# A minibinder against an Erwinia oxidoreductase

A tryptophan on a loop of the target, an oxidoreductase from Erwinia, lay at the heart of the site we will look at, surrounded by aromatic, aliphatic and acidic side chains. All the structures and outcomes here were predicted by a model, and none was measured in an experiment.

The target sequence: MTKLIFILLIALPSWVLANNDSFTLINNNQTFQVTTADLESFPSHDIKTSTNFTPACNFSGALVSDFVRKYNIDTNSKFKIFALDDYSYTVPVNELIKYHALLAYKKDNKYMEIASLGPFATIFPKDDVPELQNLDIDAKTVWMIKSIEVEK

The starting minibinder, 68 residues long: MTIVEQVGAELRRRLSAEGLEILAFQIGDNENPDGTPDPDVDEYGARALVVDRSGRYSTRRLLIRKPQ

Co-folded model of the target and the binder:
């Protein structure tokens, strides 16, 4: 009499893992890991806008003004923002504050992934502010952020 | 037709020939060392997020000649 031993392969669902996406912040020769959870500790703000790369959608994130206050970043400095593909662009911090730009982590209420230009992007209220409708602001709308280096 | 529309059309033409679908693109490097526009540069730098037929993501960087 032979008994068949059934080996049950149990795959853990991915939802048991927390969202641990992060980018690196470099400020005054100090290195910080900024996670999605760290950004979510700030009040959430929404910008509904198109970009050159997306139709109109709702972005959610932390205001850059709250972020710079928390990390004690000099508002006269610049962000050199690096993407996962090593694209980089330099953005004055006071410009990001002036226009109420976000460090976005959600698009249409879903955490951003590579296909939605995540995990993080800088988002300007381009559709509501005509002077932001130019190539320079398009370049400053950095998607797939890997790191931000603060430059004086 | 805007510069963004012109660059987008050229990227789609080149990358579709390689069997790549464009999910997003961006213009903003290669005009000055600091990334600001330089009217004497006759090319735009562009980057595109693409997906191949197997669903693999990658990026492409291309130089696009400015129209006369």

That tryptophan was Trp143, and Gln26, Arg47 and Leu49 on the binder's strands lay against it. Binder Arg47 also formed a salt bridge with target Asp85. Each trial made one or more substitutions in the running best, which at first was this starting design.

## The strands facing Asp85 and Trp143

Trial 1, p.Thr59Ile, made the design less likely to bind, by the model. Thr59, on the binder's third strand, had rested against target Asp85, and the variant could not be placed with confidence. Isoleucine keeps threonine's branching but lacks its hydroxyl, so it was probably a poorer neighbour for a carboxylate.

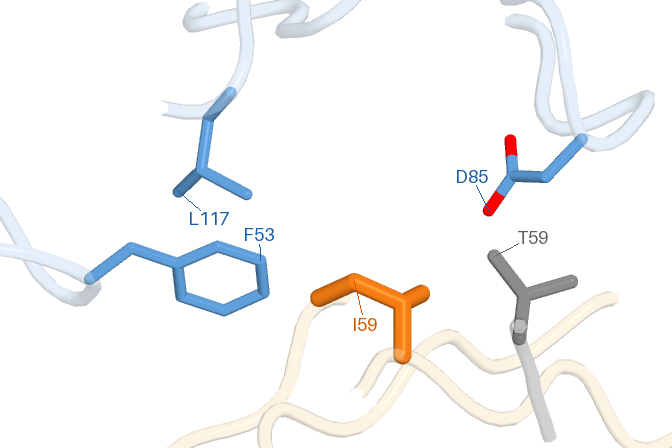
The p.Thr59Ile substitution, with the old side chain gray, the new one orange, and target Phe53, Asp85 and Leu117 blue. Dashes in these pictures mark polar contacts in a single prediction; a bond that most other predictions lack is treated as absent in the text.

In trial 2, p.Phe25Leu left the design far less likely to bind in the prediction. Phe25, on the first strand, had only grazed target Asn52, Phe53 and Trp143, yet with leucine no reliable complex emerged. Such light contacts hardly explain the loss; perhaps the ring also supported the binder's own fold.

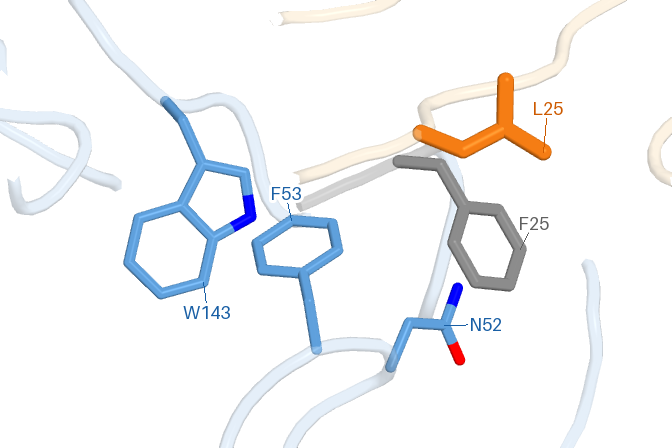
The p.Phe25Leu substitution beside target Asn52, Phe53 and Trp143.

With p.Ala24Phe, in trial 3, the model found binding far less likely. The methyl group of Ala24, also on the first strand, had fitted against target Leu117, whereas the variant had no dependable placement. There may simply have been too little room for a ring.

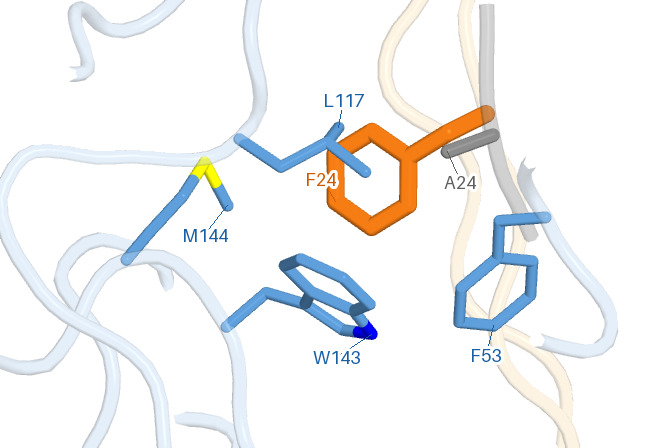
The p.Ala24Phe substitution among target Phe53, Leu117, Trp143 and Met144.

Trial 4, p.Asp29Ser/p.Tyr57Glu/p.Arg61Tyr, gave a design predicted to be far less likely to bind. The binder's loop residue Asp29 had touched target Tyr87. On the third strand, Tyr57 had covered target Ile114 and Ala115, while Arg61 had met Tyr87 and hydrogen-bonded to the Asp85 backbone. The new arrangement was uncertain. A charge beside a hydrophobic patch could have been costly, but the three effects could not be separated.

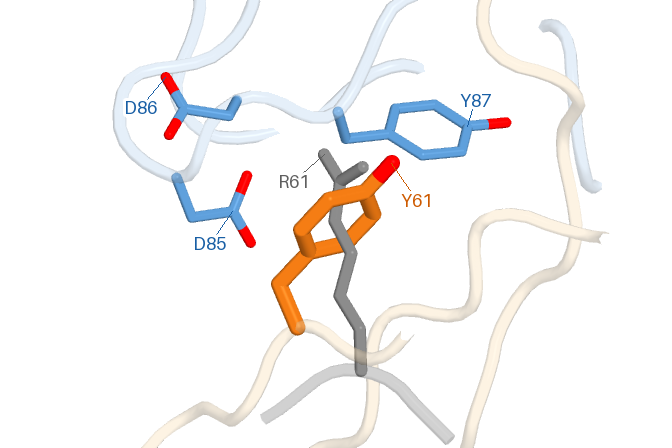
The p.Arg61Tyr substitution near target Asp85, Asp86 and Tyr87.

Trial 5 brought p.Ala48Thr, and binding became less likely by the model. Ala48, on the second strand, had scarcely reached target Trp143, and the variant gave no trustworthy pose. The contacts offered little explanation, though a larger side chain might have disturbed packing within the binder.

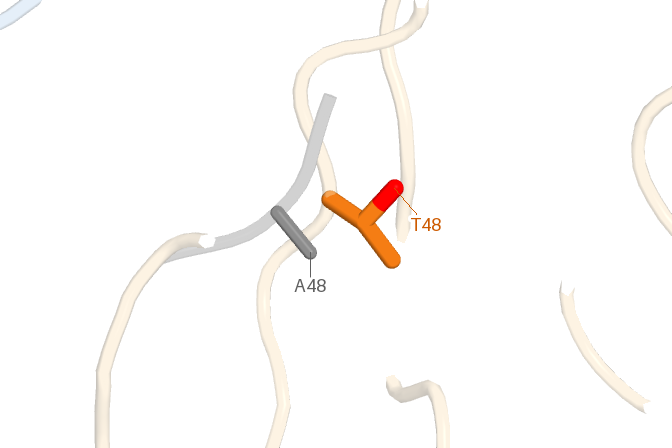
The p.Ala48Thr substitution, with no target residue close enough to draw.

The model judged p.Gln26Tyr, trial 6, far less likely to bind. From the first strand, Gln26 had hydrogen-bonded to the backbone of target Asp138 and Thr141 while nestling among Phe53, Tyr87 and Trp143. With tyrosine, the complex was no longer well defined. A bulky, rigid ring probably could not reach those backbone groups as a slender amide did.

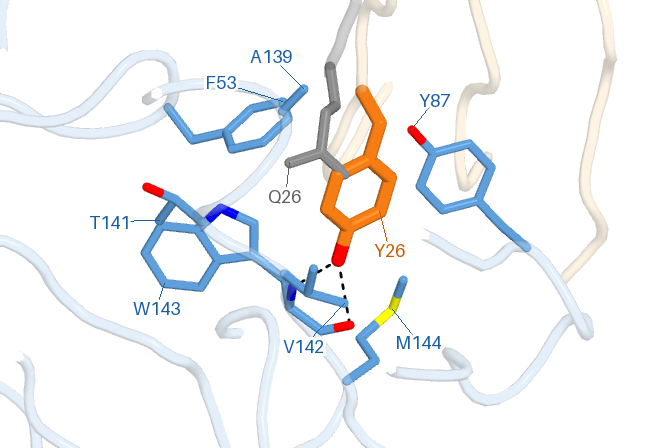
The p.Gln26Tyr substitution amid target Phe53, Tyr87, Thr141 and Trp143.

## The loop and strands near Tyr87 and Leu135

Trial 7, p.Gly28Ile, made the design more likely to bind, by the model. Gly28, in the loop after the first strand, had only skimmed target Tyr87, Tyr89 and Ala139. Isoleucine settled against Tyr87, plausibly giving that ring a hydrophobic partner.

Elsewhere, binder Leu23 met target Ala115, the Ile27 backbone hydrogen-bonded to target Asp138, and Thr59 hydrogen-bonded to target Asp85. Binder Ala24, Gln26 and Arg47 lost their packing against Leu117, Tyr87 and Asp85, respectively. Ile28 was carried forward in the new running best.

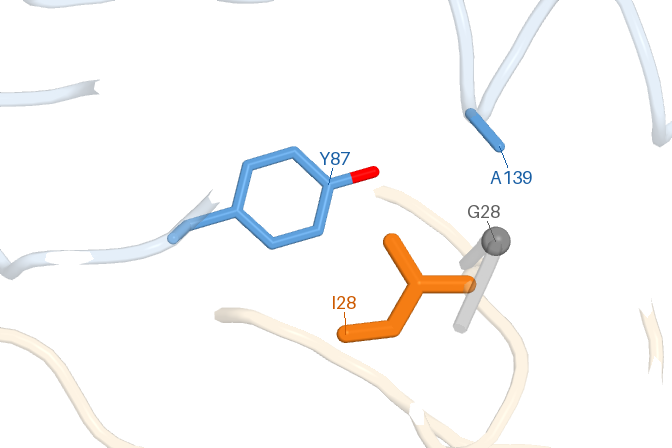
The p.Gly28Ile substitution by target Tyr87 and Ala139, with the old binder laid onto the new pose.

In trial 8, p.Asp29Glu/p.Tyr44Lys/p.Ser58Met made predicted binding far less likely. Asp29 had brushed target Tyr89, second-strand Tyr44 had leaned on target Leu135, and third-strand Ser58 had no lasting partner. The model could not settle on a complex. Losing an aromatic neighbour for Leu135 was one possible cause, though it was not tested alone.

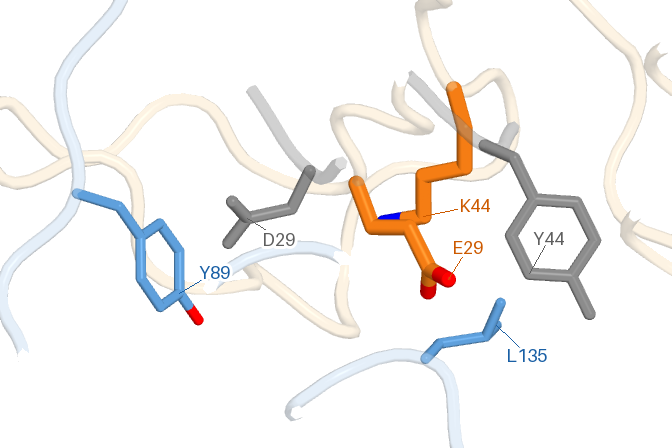
The p.Asp29Glu/p.Tyr44Lys substitutions with target Tyr89 and Leu135.

Trial 9, p.Ala48Arg, also came out far less likely to bind in the model. Alanine's glancing contact with target Trp143 gave way to an unreliable pose. Taken with the threonine result, this suggested that position 48 needed to stay small.

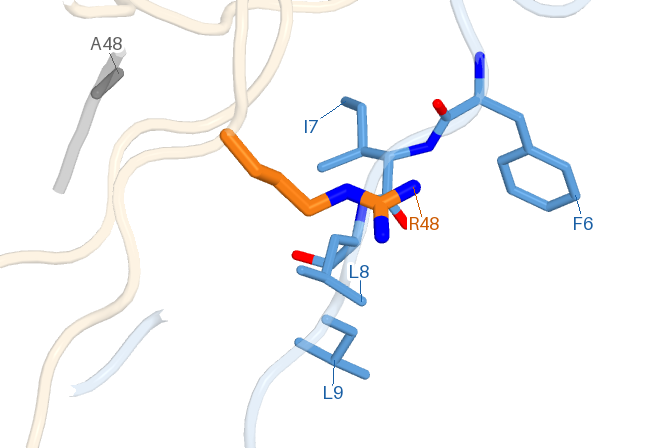
The p.Ala48Arg variant laid onto the earlier design's pose, with target Phe6, Ile7, Leu8 and Leu9.

With p.Glu31Phe, in trial 10, the model found binding more likely. Glu31, in the binder's loop, had made no persistent contact, but phenylalanine lay against target Leu135, Asp136 and Ala139. It presumably buried nonpolar surface while removing a negative charge near an aspartate.

Binder Gly35 gained a backbone-to-backbone hydrogen bond with target Leu135, and Ala24 gained contact with target Phe53 and Leu117. The Ile27 backbone bond to Asp138 disappeared, as did a contact between binder Leu49 and target Ala115. The running best now carried Ile28 and Phe31.

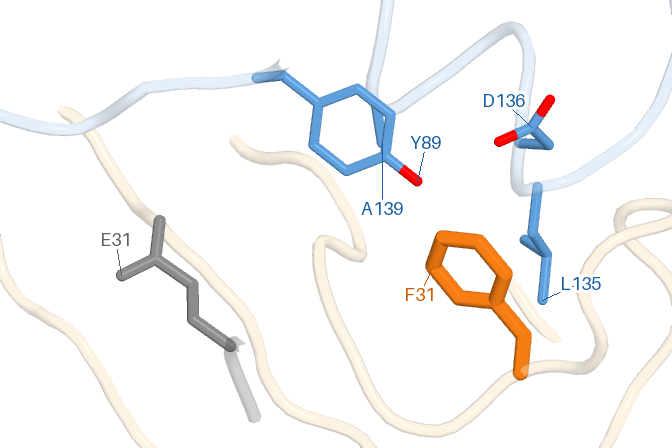
The p.Glu31Phe substitution by target Tyr89, Leu135, Asp136 and Ala139, with the old binder laid onto the new pose.

Trial 11, p.Ile27Thr, left the design far less likely to bind, by the model. Ile27, on the first strand, had pressed against target Leu135, and the variant found no convincing placement. A smaller, more polar side chain probably made a poor partner for that leucine.

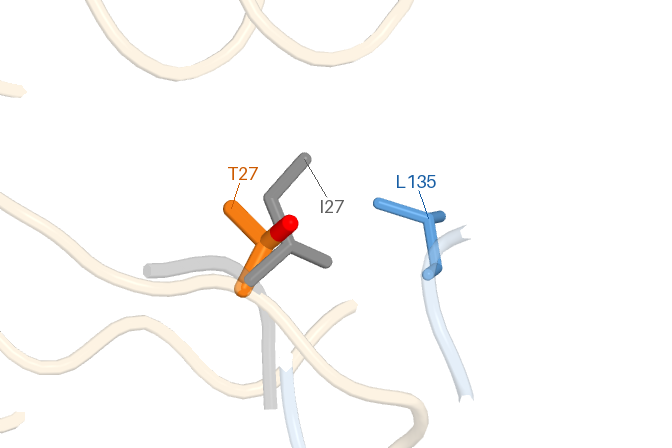
The p.Ile27Thr substitution next to target Leu135.

For p.Pro33His/p.Thr59Asn/p.Arg61Tyr, trial 12, binding was computed to be far less likely. Pro33 in the loop had just reached target Asp136, Thr59 had hydrogen-bonded to target Asp85, and Arg61 had lain along target Tyr87. The resulting pose was too uncertain to interpret. A looser loop, altered hydrogen bonding or the lost positive charge could each have contributed.

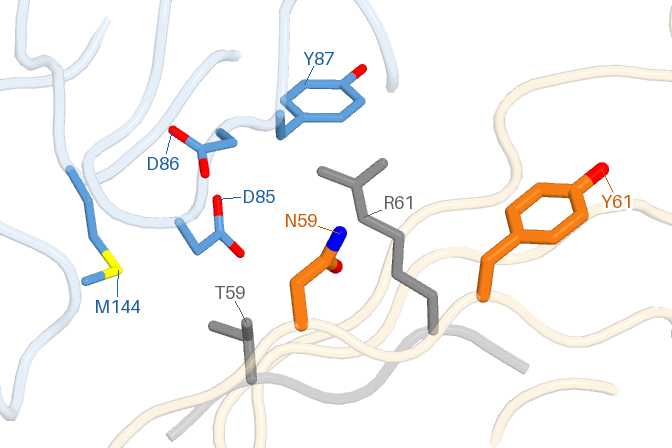
The p.Thr59Asn/p.Arg61Tyr substitutions near target Asp85, Asp86, Tyr87 and Met144.

## The first helix and the second strand

Trial 13, p.Gly8Tyr, left the design about as likely to bind as before, by the model. Gly8, in the first helix, had no regular contact with the target. Tyrosine reached target Phe53, but binder Ala24 lost touch with Phe53 and Leu117, so gain and loss may have cancelled. The running best kept its glycine.

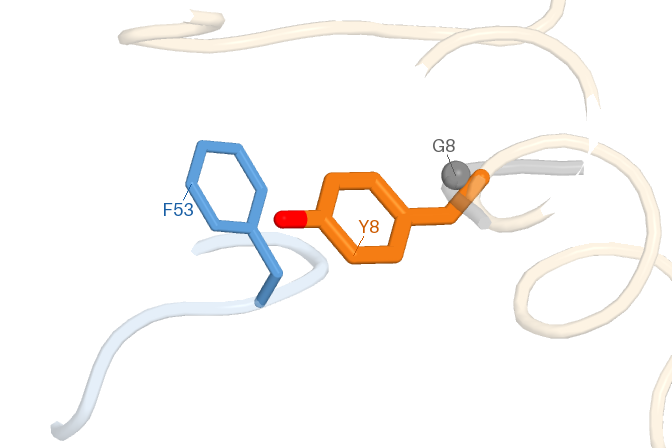
The p.Gly8Tyr substitution beside target Phe53.

In trial 14, p.Ala46Val made predicted binding neither appreciably more nor less likely. Neither side chain at this second-strand position engaged the target consistently. The extra bulk seemed to be tolerated, but it was not carried forward.

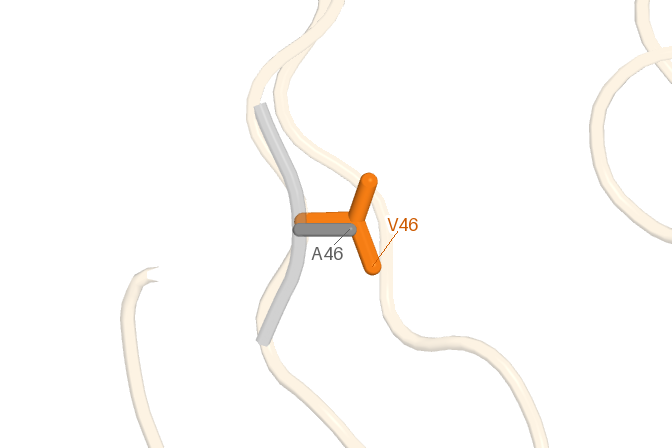
The p.Ala46Val substitution, with no target residue within drawing range.

The modelled likelihood of binding was essentially unchanged by p.Val4Thr in trial 15. Valine and threonine have similar shapes, and both rested on target Asn52 from the first helix. A salt bridge appeared between binder Arg61 and target Asp85 without evident benefit, and Val4 stayed.

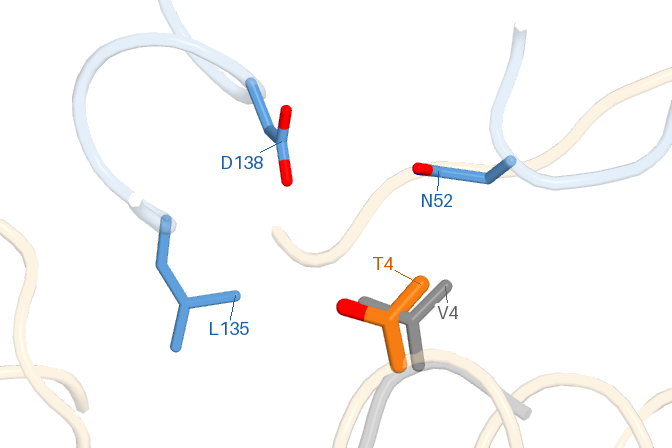
The p.Val4Thr substitution with target Asn52, Leu135 and Asp138.

## Around Leu135, Trp143 and Phe53

Trial 16, p.Phe31Ala, made the design less likely to bind in the prediction. Alanine kept none of the ring's contacts with target Leu135, Asp136 and Ala139, and the backbone bond from binder Gly35 to Leu135 went too. This suggested that the ring itself had mattered in trial 10, beyond the removal of a charge.

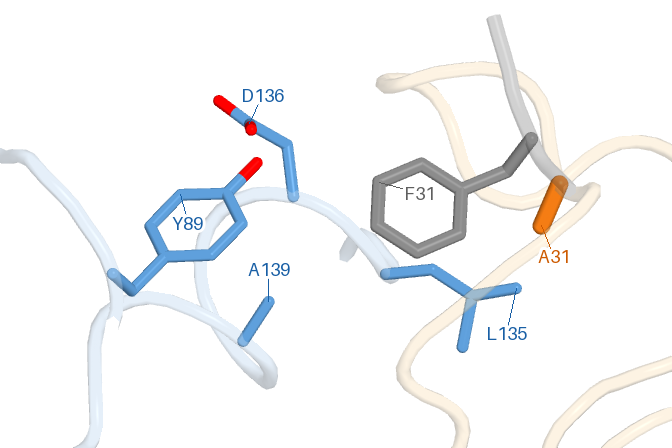
The p.Phe31Ala substitution near target Tyr89, Leu135, Asp136 and Ala139.

The model rated p.Ala24Val/p.Ile27Val/p.Pro33Ala, trial 17, far less likely to bind. Each position kept its target partners: Phe53 and Leu117 for Val24, Leu135 for Val27 and, faintly, Asp136 for Ala33. However, binder Gln26 lost its hydrogen bond and packing with Trp143, and Leu23 left target Ala115.

New contacts from Gln26 to target Tyr87, and from Leu49 and Thr59 to target Asp85, evidently did not compensate. The strands may have shifted across the site, though no single substitution could be blamed.

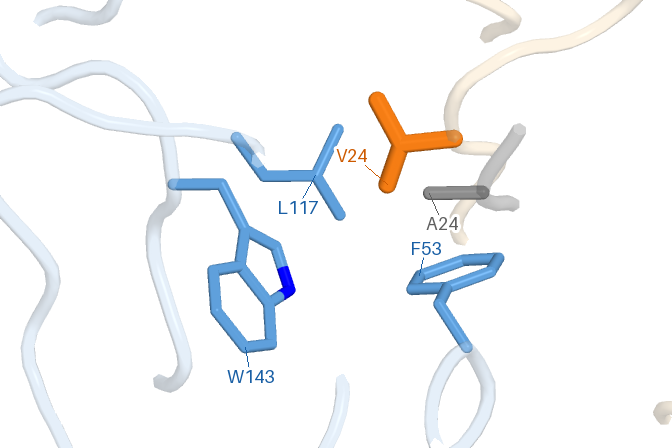
The p.Ala24Val substitution among target Phe53, Leu117 and Trp143.

In trial 18, p.Gln26Lys made binding far less likely, by the model. Lysine still hydrogen-bonded to the backbone of target Asp138 and Thr141 and lay against Trp143, but lacked glutamine's hydrogen bond to that tryptophan. Binder Ala24 gained contact with Trp143, while Phe31 lost target Ala139 and Arg61 lost target Tyr87. An amide both donates and accepts hydrogen bonds, whereas lysine only donates, and its charge was probably costly to bury.

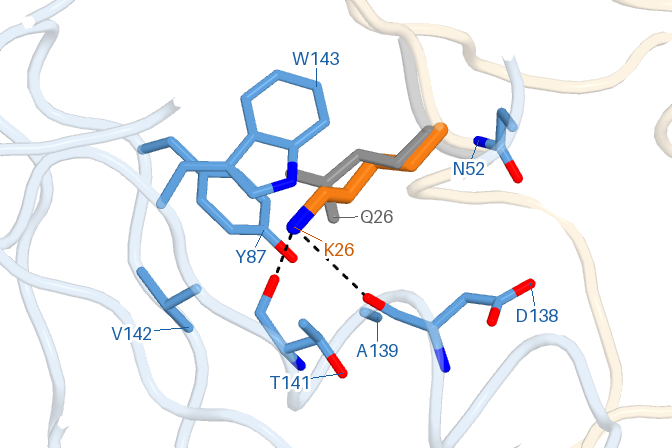
The p.Gln26Lys substitution amid target Tyr87, Asp138, Thr141 and Trp143.

Trial 19, p.Gly8Tyr/p.Asp42Glu/p.Gly45Pro, gave a design the model considered more likely to bind. Tyr8 again reached target Phe53, which glycine had not. Loop position 42 and second-strand position 45 had no stable target contact before or after, but binder Pro37 now met target Leu135. Since Tyr8 alone had made little difference, the other substitutions probably contributed, perhaps through proline stiffening the backbone. All three were kept.

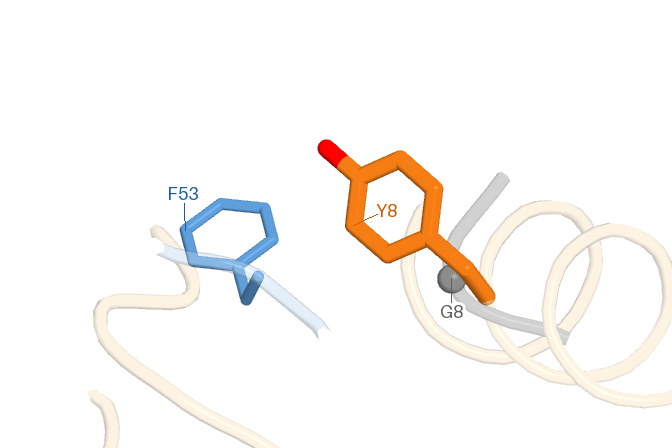
The p.Gly8Tyr substitution of this trial next to target Phe53.

## The interface as a whole

The overall best design came from trial 19 and carried p.Gly8Tyr/p.Gly28Ile/p.Glu31Phe/p.Asp42Glu/p.Gly45Pro. By the model, it was far more likely to bind than the starting design, and its interface was predicted with confidence.

Its sequence: MTIVEQVYAELRRRLSAEGLEILAFQIIDNFNPDGTPDPDVEEYPARALVVDRSGRYSTRRLLIRKPQ

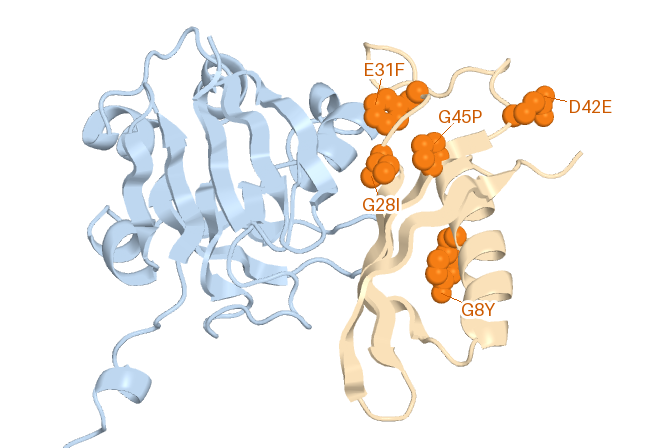
The whole final complex, with the target pale blue, the binder pale orange, and side chains that differ from the start as orange spheres.

So what did this target want from a binder? At the centre, the predictions favoured a slim, neutral amide at position 26, bonding to target Trp143 and the backbone of Asp138 and Thr141. Target Asp85 was paired with the charge of Arg47 and the hydroxyl of Thr59. Leu49 and Tyr57 covered target Ile114, and Arg61 lay on target Tyr87, although these three, like Arg47, were never tested individually.

Around that centre, the predictions favoured hydrophobic side chains: Phe25 near target Phe53, Ile27 against Leu135, Ile28 against Tyr87, and an aromatic ring at position 31 over Leu135, Asp136 and Ala139. Tyr8 was favoured only in company with Glu42 and Pro45. What the predictions argued against was enlarging the alanines at 24 and 48, replacing Gln26 with a ring or a charge, trading Thr59 for a nonpolar side chain, and putting smaller or more polar residues at 25, 27 or 31.